The target is a DUF892 family protein from Actinomycetota, possibly a single domain of it.

Target sequence: MNTSPSIDSILEGVIMTIDDEIIPALDNPKAHASAQMIQSLLQGLRQTLPVFDASLVDEHNDMIRTLRDAAAALGDAAGPAADRVRERAQTFGSWSDLPAPSDRDDVVAAHTELGRAIEASFLDLDELQRAGVGAADDAVQVIRTHLGPRYVREAATIMVGEGMLGRN

Starting minibinder, 63 residues: MITDEEAEKLFEEALKELENSPNRRMYKREFRWAFELLKENGLSANARKYQIFLFRQRIRRIR

Predicted starting complex, target first:
């Protein structure tokens, strides 16, 4: 049996209450803009909830590949920062793709750990770029290929309430 | 609804919040790249305003 998400109805009701009762009572332009921002974020949650678990699995598997590919792009560059990038690729790049379904707490914990590894490698690659290591430029682009679609999707999801998916 | 010029101003104000953060140069570069990526993908000034809000939440946690 597929239950309707009462969560979505609750979010809709909160959005309507802000619009009907709170915003008309505000006479401060900054408070008014903040309330509108809150409504947009709540609408974004309504769009994210149905696909949240699947997106965690997809991002998990893509982060494993990204850590591997960033180290491969870096090649045999020398130095402690390069060693750390390759070490993360060895450690996390050997992880298995997640099958679905999986325990949600374990999926969230793994996603957090992979996200921290991506960020740490990005910081190390920034250090290598500043030291003039040309291979780090390619490795940075591997990470950006992972991050770019995430940024675009996040922004588009938040703007659903404007009748467009955040596009002109 | 805001204009492209207002979105640019909000973005530069958000970047100033990083001035005293660790690894600020990398984060300013990442956020600027992401902001320009949204423009290249045709996202409106309002969509970019909300991405700026998310950047500011991340900045508060970096500190």
């Amino acid at each position: 049996m597929n239950t309707s998400p009462s969560i979505d109805s609750i979010l809709e009701g909160v959005i309507m209450t802000i619009d009907d009762e709170i915003i008309p009572a505000l006479d401060n332009p900054k408070a008014h803009a903040s309330a509108q921002m809150i409504q947009s974020l709540l609408q974004g949650l309504r769009q994210t909830l149905p696909v949240f678990d699947a997106s965690l699995v997809d991002e998990h598997n893509d982060m494993i590949r990204t850590l591997r590919d960033a180290a491969a792009a870096l090649g045999d560059a020398a130095g402690p920062a390069a060693d750390r990038v390759r070490e993360r690729a060895q450690t996390f790049g050997s992880w298995s793709d997640l099958p679905a379904p999986s325990d949600r707490d374990d999926v969230v914990a793994a996603h957090t750990e992979l996200g921290r590894a991506i960020e740490a490698s990005f910081l190390d690659l920034d250090e290598l770029q500043r030291a003039g290591v040309g291979a780090a430029d390619d490795a940075v682009q591997v990470i950006r290929t992972h991050l770019g679609p995430r940024y675009v999707r996040e922004a588009a999801t938040i703007m659903v309430g404007e009748g467009m998916l955040g596009r002109n | 609804m805001i204009t492209d010029e207002e979105a640019e101003k909000l973005f530069e104000e958000a970047l100033k919040e990083l001035e005293n953060s660790p690894n600020r140069r990398m984060y300013k570069r990442e956020f600027r790249w992401a902001f320009e990526l949204l423009k290249e993908n045709g996202l409106s000034a309002n969509a970019r305003k909300y991405q700026i809000f998310l950047f500011r939440q991340r900045i508060r946690r970096i500190r």

The site was largely helical. Target F122 and L123 formed a hydrophobic patch bordered by the charged E119, D126, R130 and R144, while target G148, Y151, V152 and A155 formed another, leading into a loop. The binder laid helix 2 across both, and helix 3 reached target M37, L41 and I158. Below, residues are the binder's unless marked as the target's. All structures and outcomes here were computed, not measured.

## Round 1: helices 2 and 3

With R25V, R29M, L54V and F55A, predicted affinity decreased sharply. R25 had rested against target R130, R29 had paired with target D126 and Q129, and F55 had leaned on target Y151. L54 had no regular partner. The variant could not be placed reliably, so no single swap could be blamed.

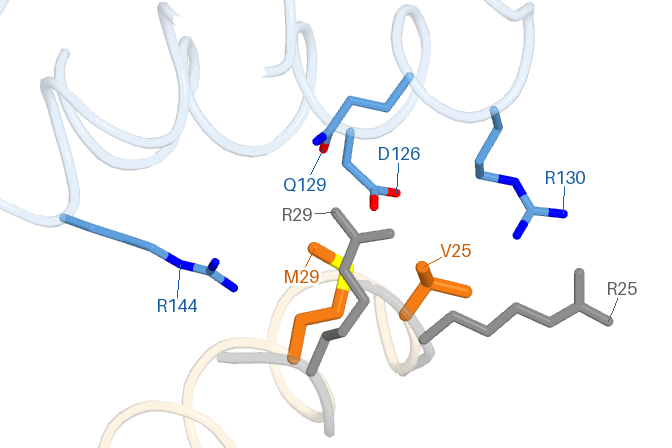
R29M and R25V, overlaid on the earlier pose near target D126, Q129, R130 and R144, with old side chains gray, new ones orange and target residues blue. The close-ups each come from a single predicted structure, whose polar contacts are dashed; the description keeps to bonds found in a majority of the models.

## Round 2: helix 2 and the following loop

E30P, A34G, L43I and S44Q scored far below the parent sequence. E30 and A34 had both met target Y151, while L43 and S44 had reached target A155 and G166, respectively. No dependable pose emerged. Proline and glycine both disfavor helices and may have destabilized helix 2.

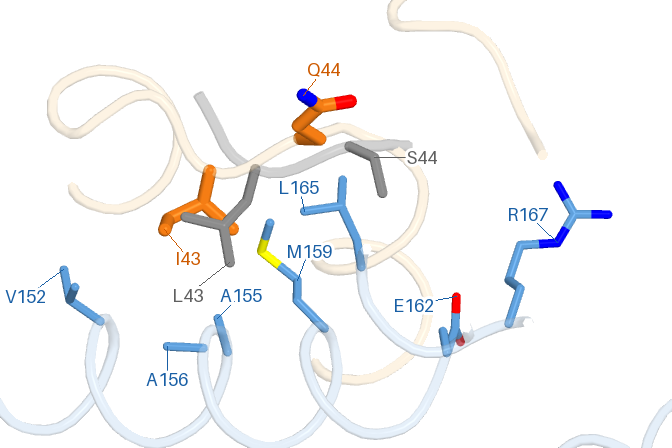
L43I and S44Q near target V152, A155, A156 and E162.

## Round 3: the loop and helix 3

L43V, S44N, Q51G and F53L left predicted affinity about level. In a shifted pose, V43 and N44 reached target M159, and N44 hydrogen-bonded to target E162. Position 53 lost target M37 and L41, and R58 lost its bond to target Y151. Gains and losses may have cancelled, and the parent sequence stayed.

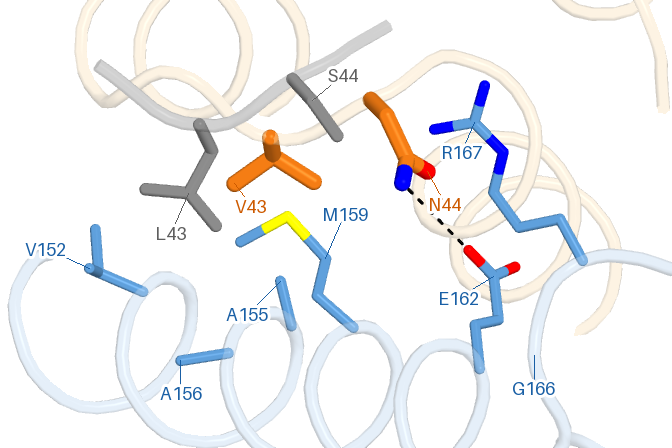
L43V and S44N near target A155, M159, E162 and G166.

## Round 4: positions 30, 41, 50 and 54

E30T, N41T, Y50F and L54I were predicted to diminish binding greatly. Threonine shortened the side chain that had reached target F122 and Y151 from position 30, and Y50F removed a hydroxyl from the ring lying against target M37 and I158. With the new placement uncertain, the cause remained unresolved.

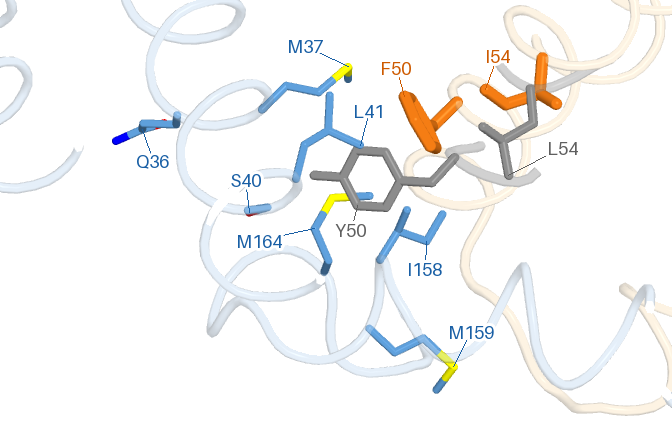
Y50F and L54I near target M37, L41 and I158.

## Round 5: position 37

L37Y made the modelled interaction stronger and entered the parent sequence. Like leucine, tyrosine lay against target G148 and V152. Glycine leaves a helix surface open, and a broad ring probably covered it better. Elsewhere, L43 gained target V152 and Q51 hydrogen-bonded to target E154, although R58 lost its bond to target Y151.

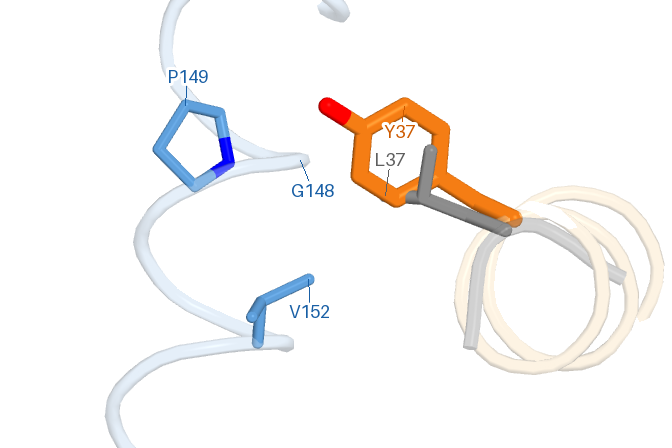
L37Y with target G148, P149 and V152.

## Round 6: position 44

S44E underperformed in silico. Neither the parent sequence's serine nor the glutamate held a lasting target contact, suggesting an indirect effect. The binder shifted, separating L43 from target A155, K49 from target M37 and Q51 from target E154. New hydrogen bonds from N46 and Y50 apparently did not compensate.

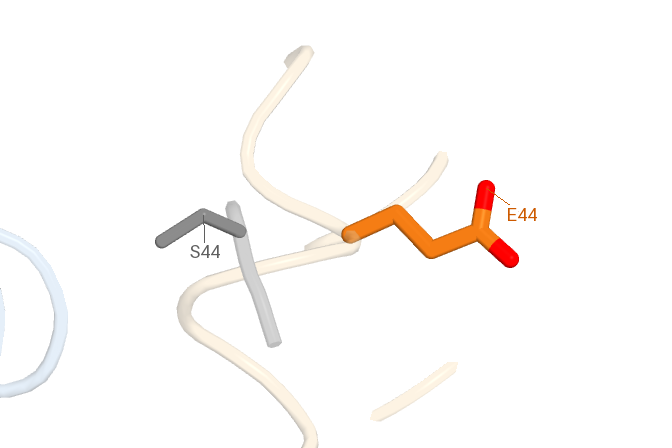
S44E, with the old binder overlaid on the new pose and no target residue near enough to draw.

## Round 7: positions 27, 34, 43 and 44

Y27V, A34L, L43E and S44A decreased predicted affinity steeply, leaving no trustworthy pose. Valine could not reproduce Y27's hydrogen bond to target E119. Leucine may also have crowded target Y151, and glutamate put a charge where L43 had met the nonpolar target V152 and A155. Any of these could have contributed.

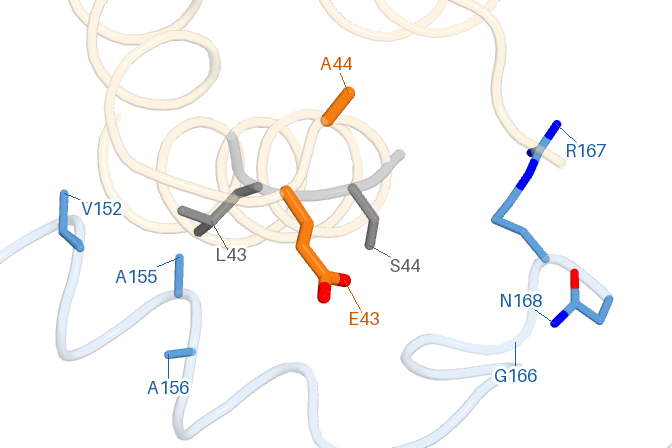
L43E and S44A near target V152, A155 and A156.

## Round 8: positions 25, 26, 29 and 50

After R25Y, M26Y, R29W and Y50K, the modelled interaction got much weaker. Y26 kept methionine's partners, while W29 traded polar bonds for packing around target F122 and V140. K50 lost target L41 but hydrogen-bonded to target S40. E30 now lay near target E119, a possible repulsion, though no one cause was isolated.

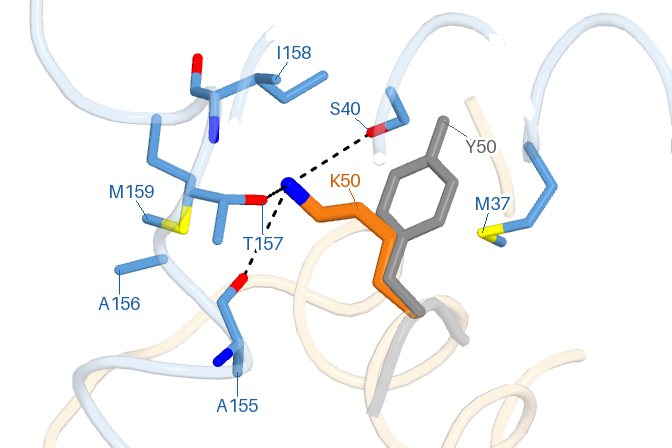
Y50K with target M37, S40 and I158.

## Round 9: position 50

Y50R was predicted to boost binding and was carried forward. Arginine retained contact with target M37 and L41, exchanged target I158 for T157, and hydrogen-bonded to the backbone of target E154. Its long stem and hydrogen-donating tip plausibly suited this helix end. Q51 also bonded to the backbone of target A155, and R58 formed a salt bridge with target E154.

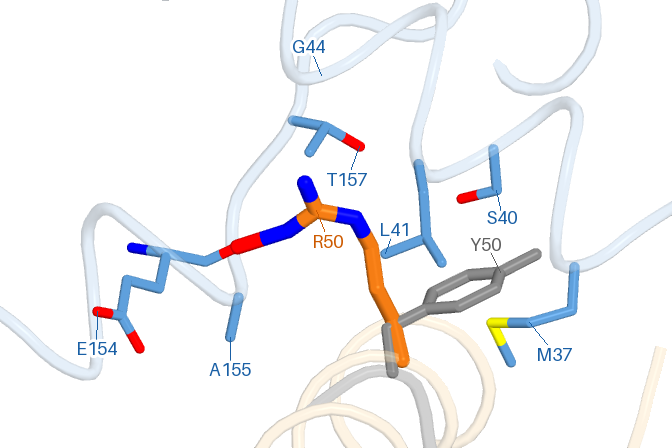
Y50R with target M37, L41, E154 and T157.

## Round 10: positions 26, 27, 30 and 43

M26Y, Y27F, E30K and L43R underperformed heavily in silico, and the complex could not be modelled with confidence. E30 had been forming a salt bridge with target R144, which lysine would likely repel. Y27F removed the hydroxyl available to target E119, and L43R put charge into a hydrophobic contact. Their effects could not be separated.

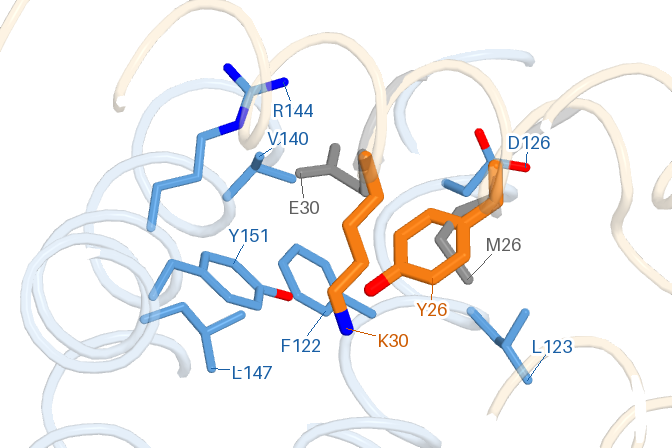
M26Y and E30K, overlaid on the earlier pose near target F122, L123, D126 and R144.

## Round 11: position 58

R58H scored about level with the parent sequence and was not kept. A hydrogen bond to target E119 replaced the salt bridge with target E154, while R50 moved its backbone bonding to target A155 and I158. That salt bridge therefore seemed replaceable.

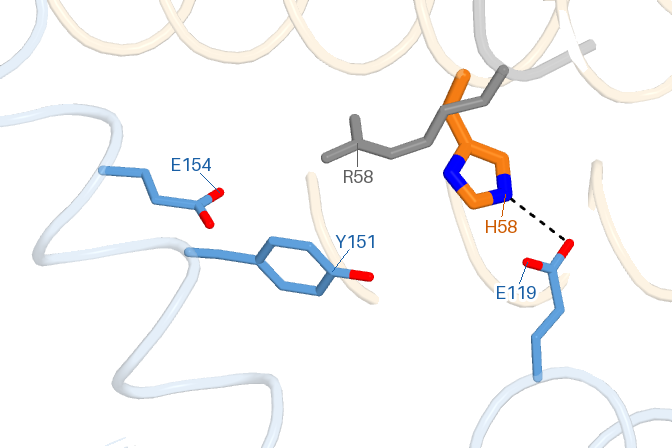
R58H with target E119, Y151 and E154.

## Round 12: position 46

Predicted affinity hardly moved with N46T, and the parent sequence stood. Asparagine had only grazed target E162, and threonine merely brushed target I158, consistent with a peripheral position.

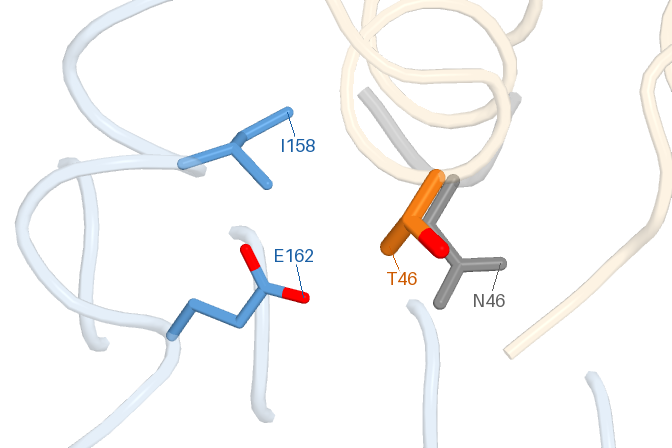
N46T with target I158 and E162.

## Round 13: positions 23, 29, 30 and 50

N23T, R29H, E30T and R50M made the modelled interaction far weaker. T23 still met target L123, but several polar links disappeared: R29's to target D126 and Q129, E30's to target R144, and R50's to the backbone of target E154. The remaining packing apparently could not offset their combined loss.

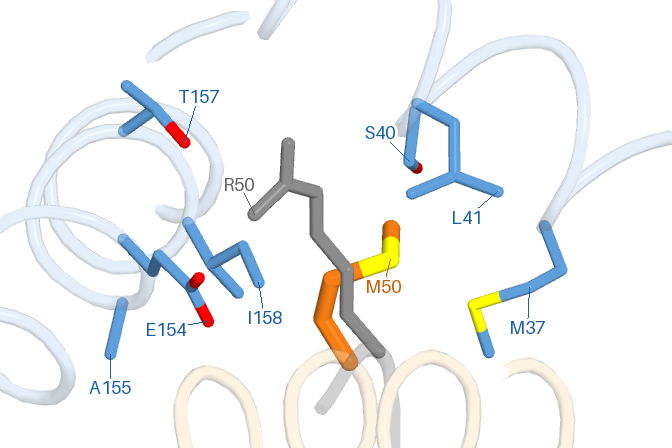
R50M with target M37, S40, E154 and I158.

## Round 14: positions 26, 35, 38 and 54

With M26F, F35Y, L38V and L54R, predicted affinity increased, and all four joined the parent sequence. F26 kept target F122, L123 and D126, V38 kept target Y151, V152 and A155, and Y35 had no regular partner. Where L54 had scarcely reached the target, R54 lay against target E154 and hydrogen-bonded to its backbone.

The pose shifted, bringing W33 onto target Y151 and A47 onto target A155, while K49 and R50 left target M37. Aromatic packing, a closer fit around valine or the new bond may each have helped.

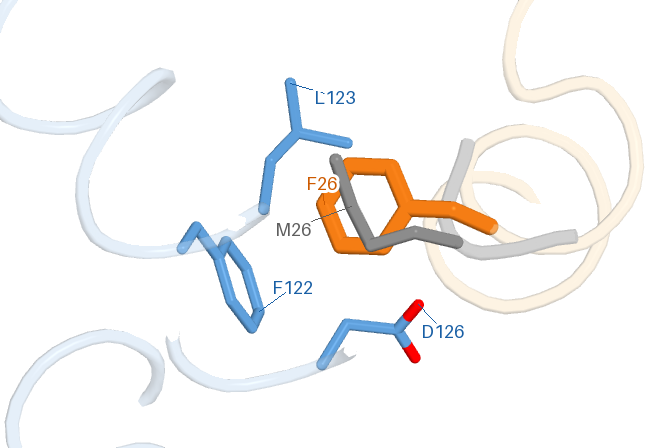
M26F with target F122, L123 and D126.

## Round 15: position 53

F53M left the modelled interaction essentially unchanged and was not adopted. Neither side chain engaged the target consistently, although F53 had done so in the starting design.

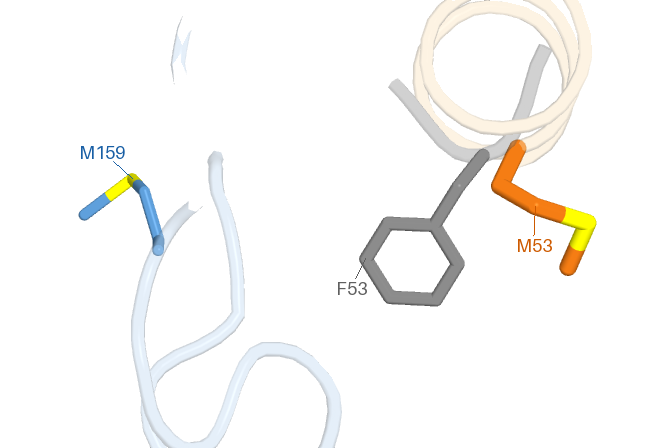
F53M near target M159.

## Round 16: position 29

R29D performed about as well in silico as the parent sequence, which was retained. Arginine had bonded to target D126 and Q129 but sat near the like-charged target R144. Aspartate instead formed a salt bridge with target R130, and E30 gained a hydrogen bond to target Y151. This mixed-charge edge seemed to accommodate either sign.

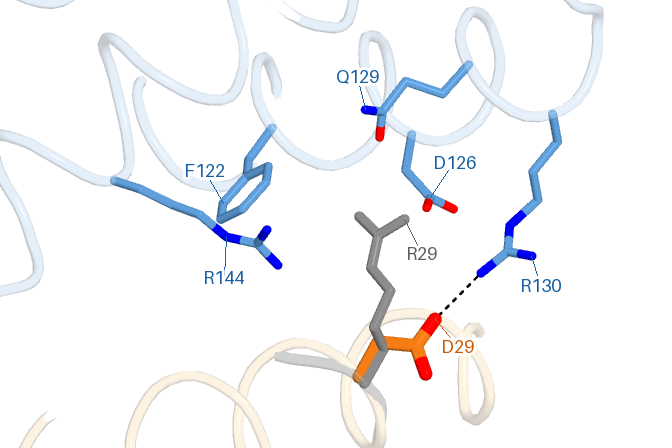
R29D with target D126, Q129, R130 and R144.

## Round 17: position 26

F26Y scored below the parent sequence. The ring still met target F122, L123 and D126, but E30 exchanged its salt bridge with target R144 for a hydrogen bond to target Y151. That exchange, or the cost of placing a hydroxyl against a hydrophobic patch, could explain the decline.

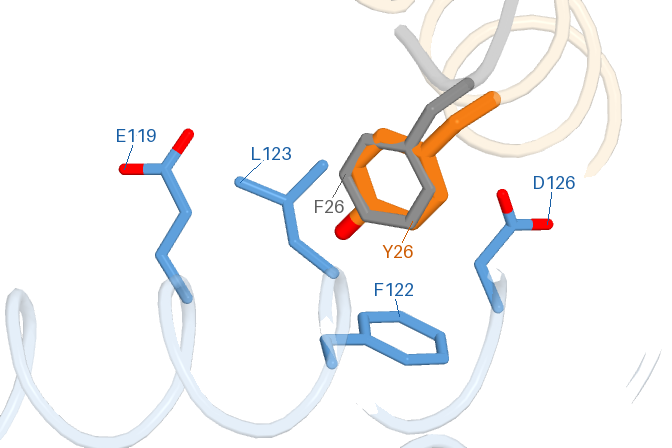
F26Y with target E119, F122, L123 and D126.

## Round 18: position 38

V38Y was predicted to diminish binding severely. Tyrosine kept target Y151 and A155 but lost target V152. As the pose moved, L43 came away from target A155 and A156, and A47 from target A155. The ring was probably too large for a space that had accepted leucine and valine.

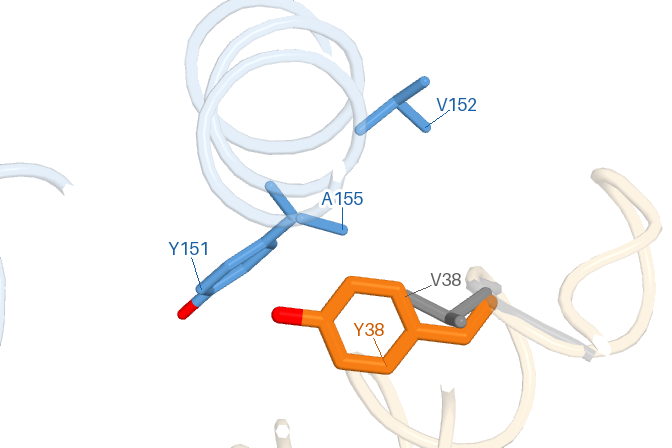
V38Y near target Y151, V152 and A155, with the old binder overlaid on the new pose.

## The resulting design

The best design came from round 14 and carried M26F, F35Y, L37Y, L38V, Y50R and L54R. It scored far above the start, with a confidently predicted interface.

Final sequence: MITDEEAEKLFEEALKELENSPNRRFYKREFRWAYEYVKENGLSANARKRQIFRFRQRIRRIR

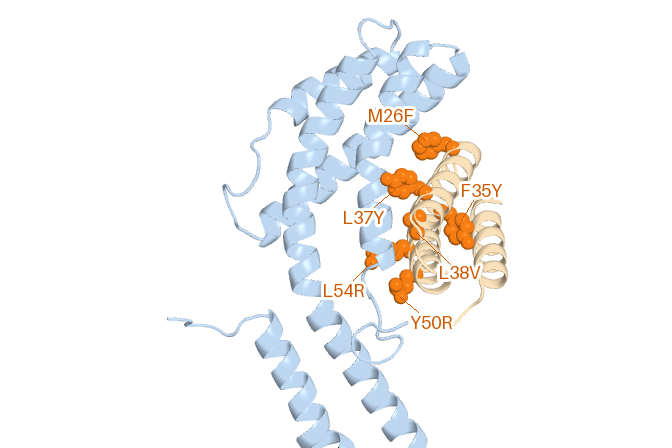
The final complex, with the target pale blue, the binder pale orange and side chains that differ from the start as orange spheres.

## What this target wants

The predictions favored a mostly hydrophobic face on helix 2: phenylalanine at 26 against target F122 and L123, W33 and a small A34 against target Y151, and tyrosine at 37 over target G148 and V152. A compact aliphatic residue at 38, together with L43 and A47, covered the area around target A155.

Polar contacts framed this core. Y27 bonded to target E119, E30 paired with target R144, and arginines at 50 and 54 reached the backbone of target A155 and E154. Of the retained swaps, only L37Y and Y50R were tested alone. Positions 29, 46, 53 and 58 each tolerated a single swap.

The predictions argued against tyrosine at 26, a bulky ring at 38 and glutamate at 44. More tentatively, since these swaps came only in groups, they disfavored replacing E30, putting charge at 43 and introducing helix breakers into helix 2.